Scientist: The target is the ribonuclease VapC from Actinomycetes: MIIADTNVVSELFKPTPDPRVIAWLENASDVTITAVTVGEIWAGIENLPDGRRKTGLRELAEDLFSEFGAEIQDYDFAAAHIYGQIVSARRRLGRPIGYADAQIASICAANGWPVATRNVKDFTDIGIEVINPWDG

The starting nanobody, numbered sequentially along its chain, is: QLQLVETGGGLVKPGGSLRLSCVVSGFTYPFYILAWVRQAPGKELEWVSDISVLSGTTYYADSVKGRFTISTDNAKNTLYLQMSSLKPEDTAVYYCARRLLFRRGEYDYWGQGTQVTVSS

The two are predicted to dock like this:
């Protein structure tokens, strides 16, 4: 499995997604997402003004997330154990990691799965494989 | 409810042409791959071609490259397979199928199929 971080998933909601990301998804073996990403996407949608755009994005998100179903990865006890190690290691390097990215990275590490992201630097030196769908 | 309904099959002589159609209803978002998959008598299912609804990117099995063309008409919610230079080995039931963009190789919805017979 490969875990897509929030910026990869967000690309699917754009009017014109980057063709490199779409081609990567078409050829990827199996991709899933985390509950952290689900929460971030919902927060972004709910921050929009009420109207057709917000309603349409809700419907799109509901449909997309239902297709992942039980494969959506929770931030669970095993991942939480790894979180402290990741946050501490990045702080010691002078490159602190944000809460959501650290949770996603912890889930990846707990499963032994790569993360797919545009922002490779956000996940370096954590001990997980990092894939950039924009590289092609 | 998502439904896939194939039409356009029939009997055709070798070297002939045929266009299959698949009408898609209940389609709510564009993150699907639509495919043509065929089954010849007594054989396993064989993937023929697919198209990404979102990107328009197409792929073909080596056995049909240069002879078959897959396309969509979004205004009519219809998937097409234009078949040319037909051969007896193209005789099969042709199915329209759907898979998720990020789930290669697993189709979750299938049509009932349309028969294509190429008689030598």
């Amino acid at each position: 499995m490969i875990i897509a971080d929030t910026n990869v998933v967000s690309e699917l909601f754009k009017p014109t997604p980057d063709p490199r990301v779409i081609a990567w998804l078409e050829n990827a073996s199996d991709v899933t997402i985390t509950a952290v990403t689900v929460g971030e996407i919902w927060a972004g949608i709910e921050n929009l003004p009420d109207g057709r755009r917000k309603t349409g994005l809700r419907e799109l998100a509901e449909d997309l997330f239902s297709e992942f179903g039980a494969e959506i990865q929770d931030y669970d006890f095993a991942a939480a154990h790894i979180y402290g190690q990741i946050v501490s290691a990045r702080r010691r390097l002078g490159r602190p990691i944000g809460y959501a990215d650290a949770q996603i990275a912890s889930i990846c590490a707990a499963n032994g799965w790569p993360v797919a992201t545009r922002n490779v630097k956000d996940f370096t030196d954590i001990g997980i494989e990092v894939i950039n769908p924009w590289d092609g | 409810q998502l439904q896939l309904v194939e039409t356009g099959g029939g009997l055709v002589k070798p070297g002939g042409s045929l266009r299959l159609s698949c009408v898609v209803s209940g389609f709510t978002y564009p993150f699907y791959i639509l495919a043509w998959v065929r089954q010849a008598p007594g054989k396993e299912l064989e993937w023929v071609s697919d198209i990404s609804v979102l990107s328009g990117t197409t792929y073909y099995a080596d056995s049909v490259k240069g002879r078959f063309t897959i396309s969509t008409d979004n205004a009519k919610n219809t998937l097409y397979l234009q078949m040319s230079s037909l051969k007896p080995e193209d005789t099969a039931v042709y199915y329209c199928a759907r898979r998720l963009l990020f789930r290669r190789g697993e189709y979750d919805y299938w049509g009932q199929g349309t028969q294509v017979t190429v008689s030598s």

Colleague: All structures and outcomes here are computed predictions, not measurements.

Scientist: Take S55D, in the binder's CDR2. Does predicted binding drop?

Colleague: Yes, it drops. Ser55 hydrogen-bonds to the target's Glu26, and the mutant has no reliable placement. Facing one carboxylate with another probably causes repulsion.

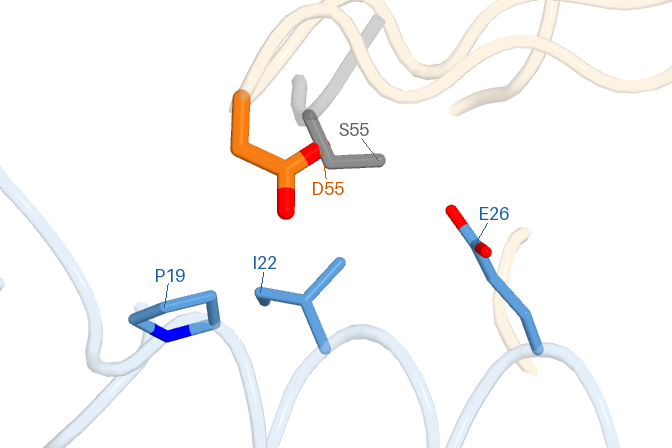
S55D, with the old side chain gray, the new one orange, and target residues Pro19, Ile22 and Glu26 blue. Dashes in these pictures mark polar contacts in a single prediction; the text counts only contacts that most of the models share.

Scientist: Is R104W, in CDR3, predicted to improve on the incumbent?

Colleague: No, it's a step backward. Arg104 hydrogen-bonds to the target's Asn27. With tryptophan the binding arrangement is uncertain, but a bulky, neutral ring may suit this polar spot poorly.

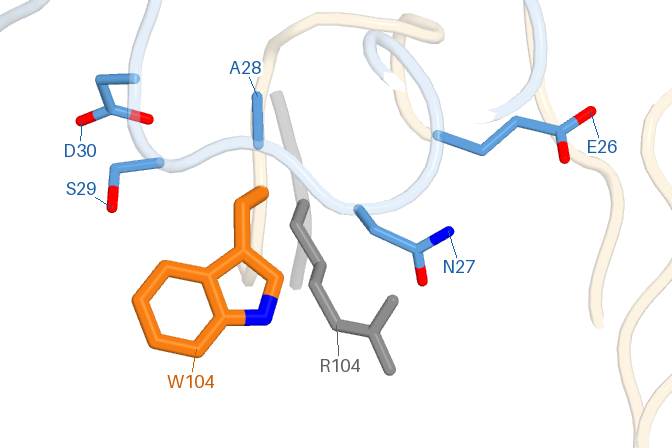
R104W beside target residues Glu26 through Asp30.

Scientist: Would R104Q make the binder better?

Colleague: Probably not; it looks worse. Glutamine could in principle hydrogen-bond to Asn27 too, yet no convincing complex emerges. Polarity alone seems insufficient, so arginine's charge or reach may matter.

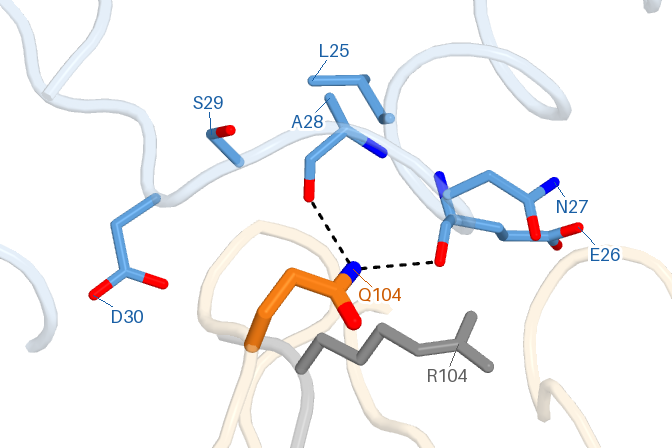
R104Q beside target residues Leu25 through Asp30.

Scientist: Judge S52D, in CDR2. Does modelled binding drop?

Colleague: Yes, it falls. Ser52 also donates a hydrogen bond to the target's Glu26. The mutant's contacts are unclear, but aspartate presumably replaces that bond with repulsion.

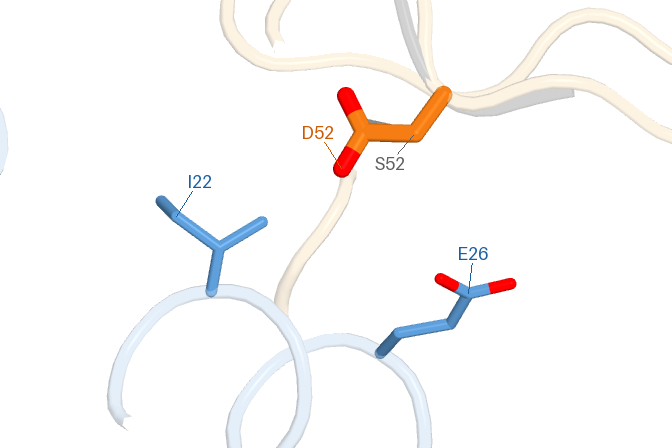
S52D near the target's Ile22 and Glu26.

Scientist: Is S55H+F102R+R103M a predicted improvement?

Colleague: No, a large step backward. Besides Ser55, it replaces CDR3's Phe102, which rests against the target's Leu64 and Phe68, and Arg103, which bonds to the target's Val31 backbone and pairs with Glu71. The mutant can't be placed reliably. Putting charge on a hydrophobic patch and removing a salt bridge could both hurt, but no mutation is isolated.

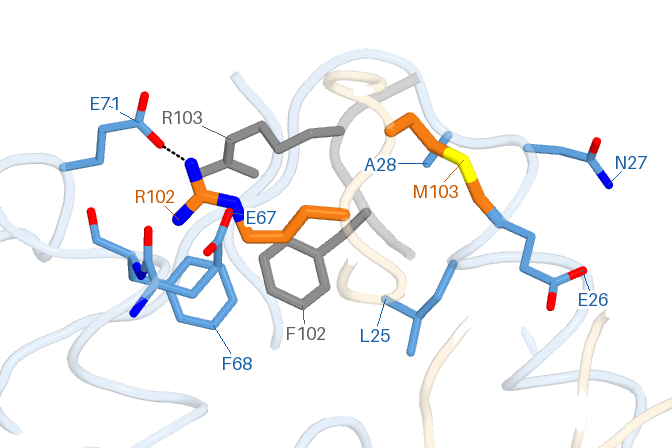
F102R and R103M, with target residues including Glu67, Phe68 and Glu71.

Scientist: Would Y29L, in CDR1, make the binder better?

Colleague: Probably, yes. Tyr29 lies against Asp63 and Glu67 on a target helix, while leucine keeps only Asp63. The smaller side chain may fit more easily, though the contacts don't explain the gain. This mutant becomes the incumbent.

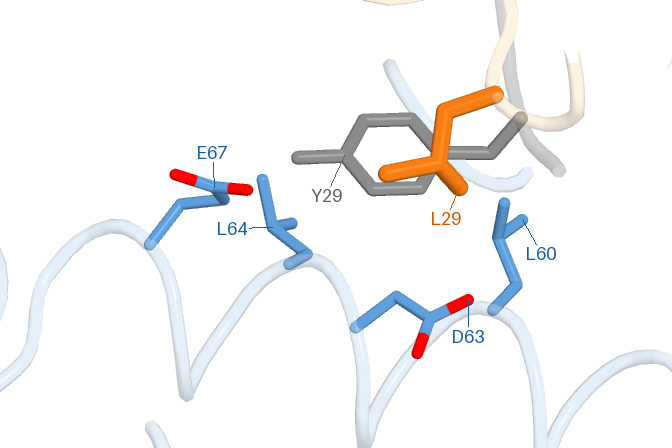
Y29L with the target's Leu60, Asp63, Leu64 and Glu67.

Scientist: Does predicted binding drop with L29H+P30I+R104K?

Colleague: No, it climbs. His29 touches the target's Asp63 and Glu67, hydrogen-bonding to the latter. Pro30 only grazes the target's Leu60, and Ile30 has no lasting contact. Lys104 keeps arginine's packing against Asn27 and backbone bond to the target's Ala28, and hydrogen-bonds to Asn27. The binder's Arg103 also gains a backbone bond to Ala28. The added polar bonds plausibly help, but credit belongs to the set, and all three mutations carry forward.

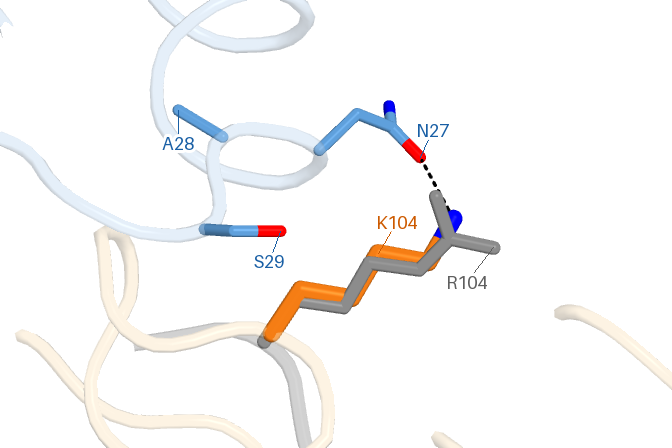
R104K with the target's Asn27, Ala28 and Ser29.

Scientist: Is S52T expected to beat this incumbent?

Colleague: No, it's a step backward. Threonine keeps serine's contacts with Glu26, the binder's Tyr59 gains a bond there, and Ser55 meets the target's Ile22. However, Ser55 loses its hydrogen bond to Glu26, as do Arg103 to Ala28 and Lys104 to Asn27. The extra methyl may nudge the loops out of position.

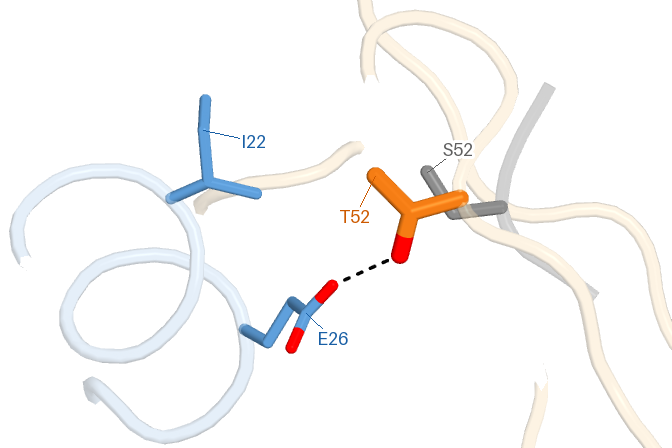
S52T near the target's Ile22 and Glu26.

Scientist: Would I30W+R99K+L100I, spanning CDR1 and CDR3, make the binder better?

Colleague: Probably not; it looks far worse. Trp30 remains unengaged, and Ile100 touches Glu67 as leucine does, but Lys99 loses arginine's hydrogen bond to the Glu26 backbone. The binder's Phe31 shifts from the target's Leu12 toward Asp63 and Glu67, while Ser55's bond to Glu26 and Arg103's to Ala28 disappear. Arginine's loss may contribute, though the effects can't be separated.

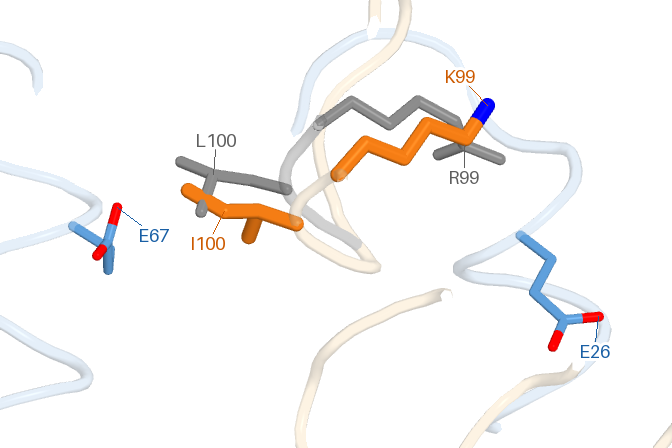
L100I and R99K with the target's Glu26 and Glu67.

Scientist: Judge K104N. Does computed binding drop?

Colleague: Yes, sharply. Lysine bonds to Asn27 and Ala28, whereas asparagine merely brushes that target loop. Nearby, Phe102 loses contact with Val31, and Arg103 its bond to Ala28. Together with tryptophan and glutamine, this suggests that position 104 needs a long, positive side chain.

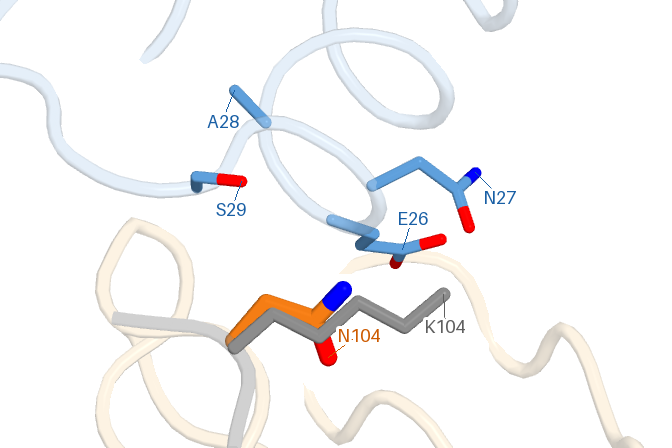
K104N beside target residues Glu26 through Ser29.

Scientist: Is S52D a predicted improvement when made on the current incumbent?

Colleague: No, a large step backward. Serine's hydrogen bond gives way to a negative charge beside Glu26. Ser55 loses its bond to Glu26 too, and Arg103 its bond to Ala28. New packing against the target's Pro17 and Ile22 apparently can't offset the repulsion.

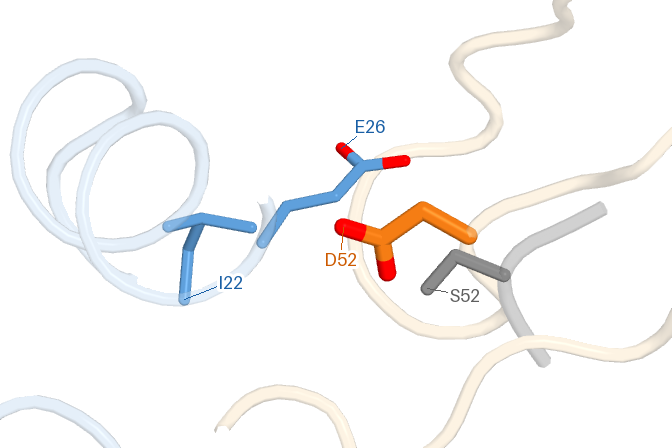
S52D with the target's Ile22 and Glu26.

Scientist: Would L54M+F102T+R103K make the binder better?

Colleague: Probably not; it looks much worse. In the incumbent, Leu54 covers the target's Ile22, Phe102 nestles against Val31, Leu64 and Phe68, and Arg103 holds Ala28, Val31 and Glu71. The mutant has no trustworthy arrangement. Threonine offers less hydrophobic surface and lysine fewer hydrogen-bond donors, but any of the three mutations could be responsible.

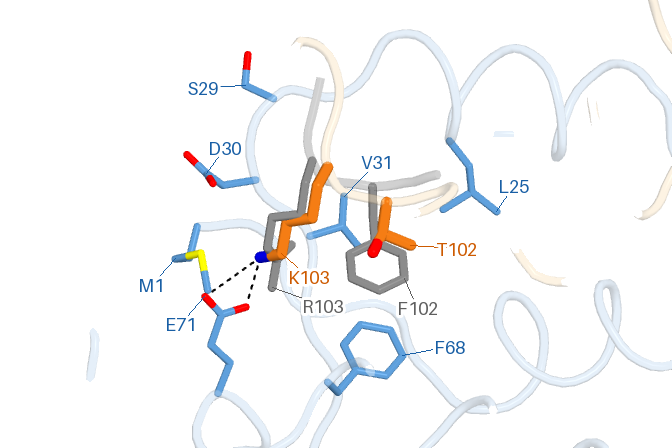
F102T and R103K, with target residues including Val31, Phe68 and Glu71.

Scientist: Does predicted binding drop with I33R, in CDR1?

Colleague: Yes, steeply. Ile33 leans on Glu26; arginine makes a salt bridge there, and Lys104 gains a backbone hydrogen bond to the target's Asp30. But Phe31 loses Leu60, Arg99 loses the Glu26 backbone, and Phe102 loses Val31. Accommodating the longer side chain seems to cost more than the bridge returns.

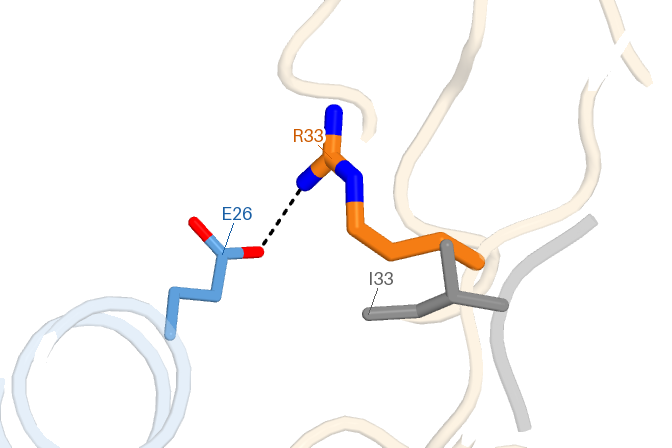
I33R with the target's Glu26.

Scientist: Is T57D, in CDR2, expected to improve on the incumbent?

Colleague: No, they're roughly equal. Thr57 hardly reaches Glu26, while aspartate lies against it despite the like charge. Perhaps packing offsets repulsion at this peripheral position. Threonine stays.

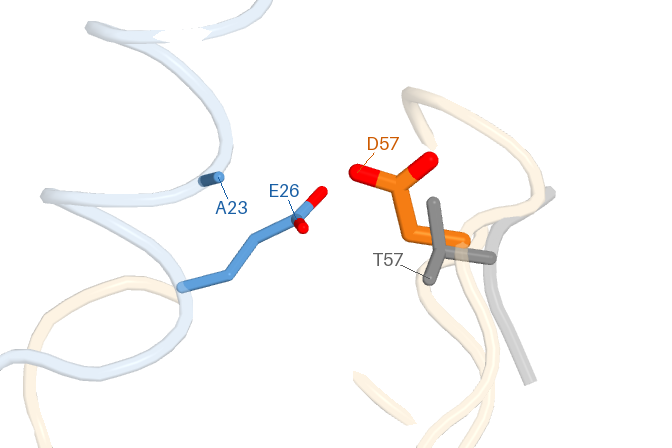
T57D near the target's Ala23 and Glu26.

Scientist: Would S55R make the binder better?

Colleague: Probably not; it looks unchanged. Arginine trades serine's hydrogen bond for a salt bridge with Glu26 and touches the target's Ile22 and Ala23. The cost of ordering and desolvating it may cancel those gains. Serine stays.

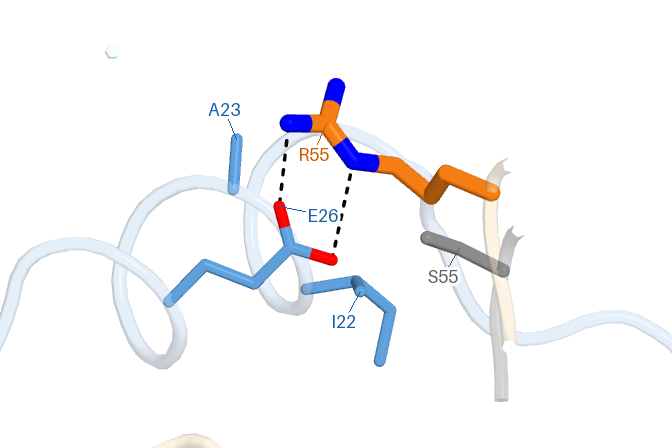
S55R with the target's Ile22, Ala23 and Glu26.

Scientist: Judge E106K, in CDR3. Does modelled binding drop?

Colleague: No, it climbs. Glu106 sits near the target's Asp30, and lysine forms a salt bridge with it, probably turning repulsion into attraction. The mutation is kept.

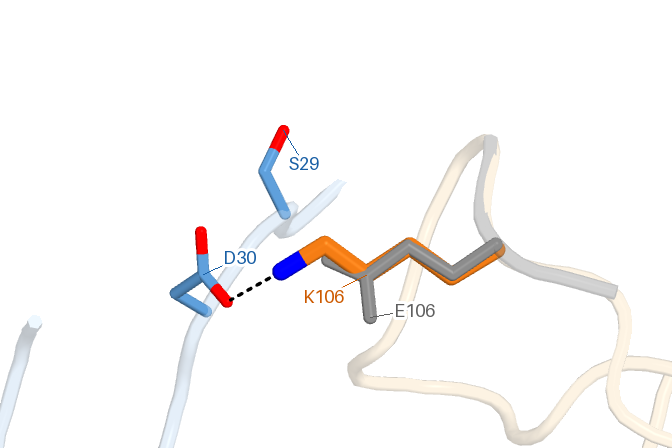
E106K beside the target's Ser29 and Asp30.

Scientist: Which design ranks highest overall?

Colleague: The one carrying Y29H+P30I+R104K+E106K: QLQLVETGGGLVKPGGSLRLSCVVSGFTHIFYILAWVRQAPGKELEWVSDISVLSGTTYYADSVKGRFTISTDNAKNTLYLQMSSLKPEDTAVYYCARRLLFRKGKYDYWGQGTQVTVSS

It ranks far above the start, with moderate confidence in its predicted interface.

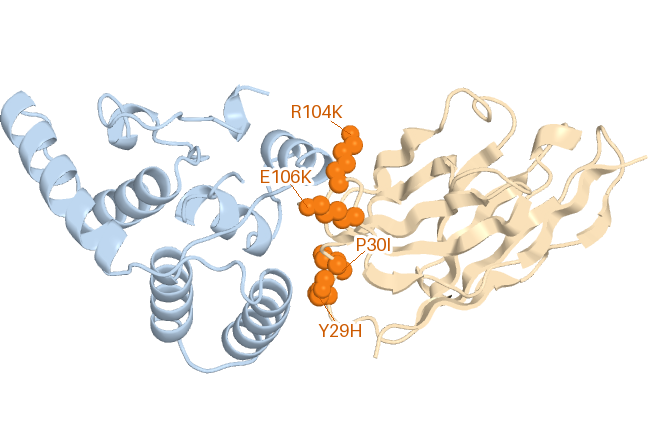
The whole final complex, with the target pale blue, the binder pale orange, and side chains that differ from the start as orange spheres.

Scientist: What does this target want from a binder?

Colleague: The predictions favor hydrogen-bond donors and well-placed positive charges around a hydrophobic patch. In CDR3, that means long, basic side chains: Arg98 for the target's Glu67, Arg99 for the Glu26 backbone, Arg103 for Glu71, Lys104 for Asn27 and Lys106 for Asp30. The binder's small Ser52 and Ser55 suit Glu26, and His29 suits Glu67. Its aromatic Phe31 and Phe102, with Leu54 and Leu101, cover the nonpolar surface, though their individual contributions aren't isolated.

They disfavor aspartate at binder positions 52 and 55, even threonine at 52, neutral replacements at 104, and arginine at 33. A new salt bridge appears most useful where it relieves repulsion and leaves neighboring contacts intact.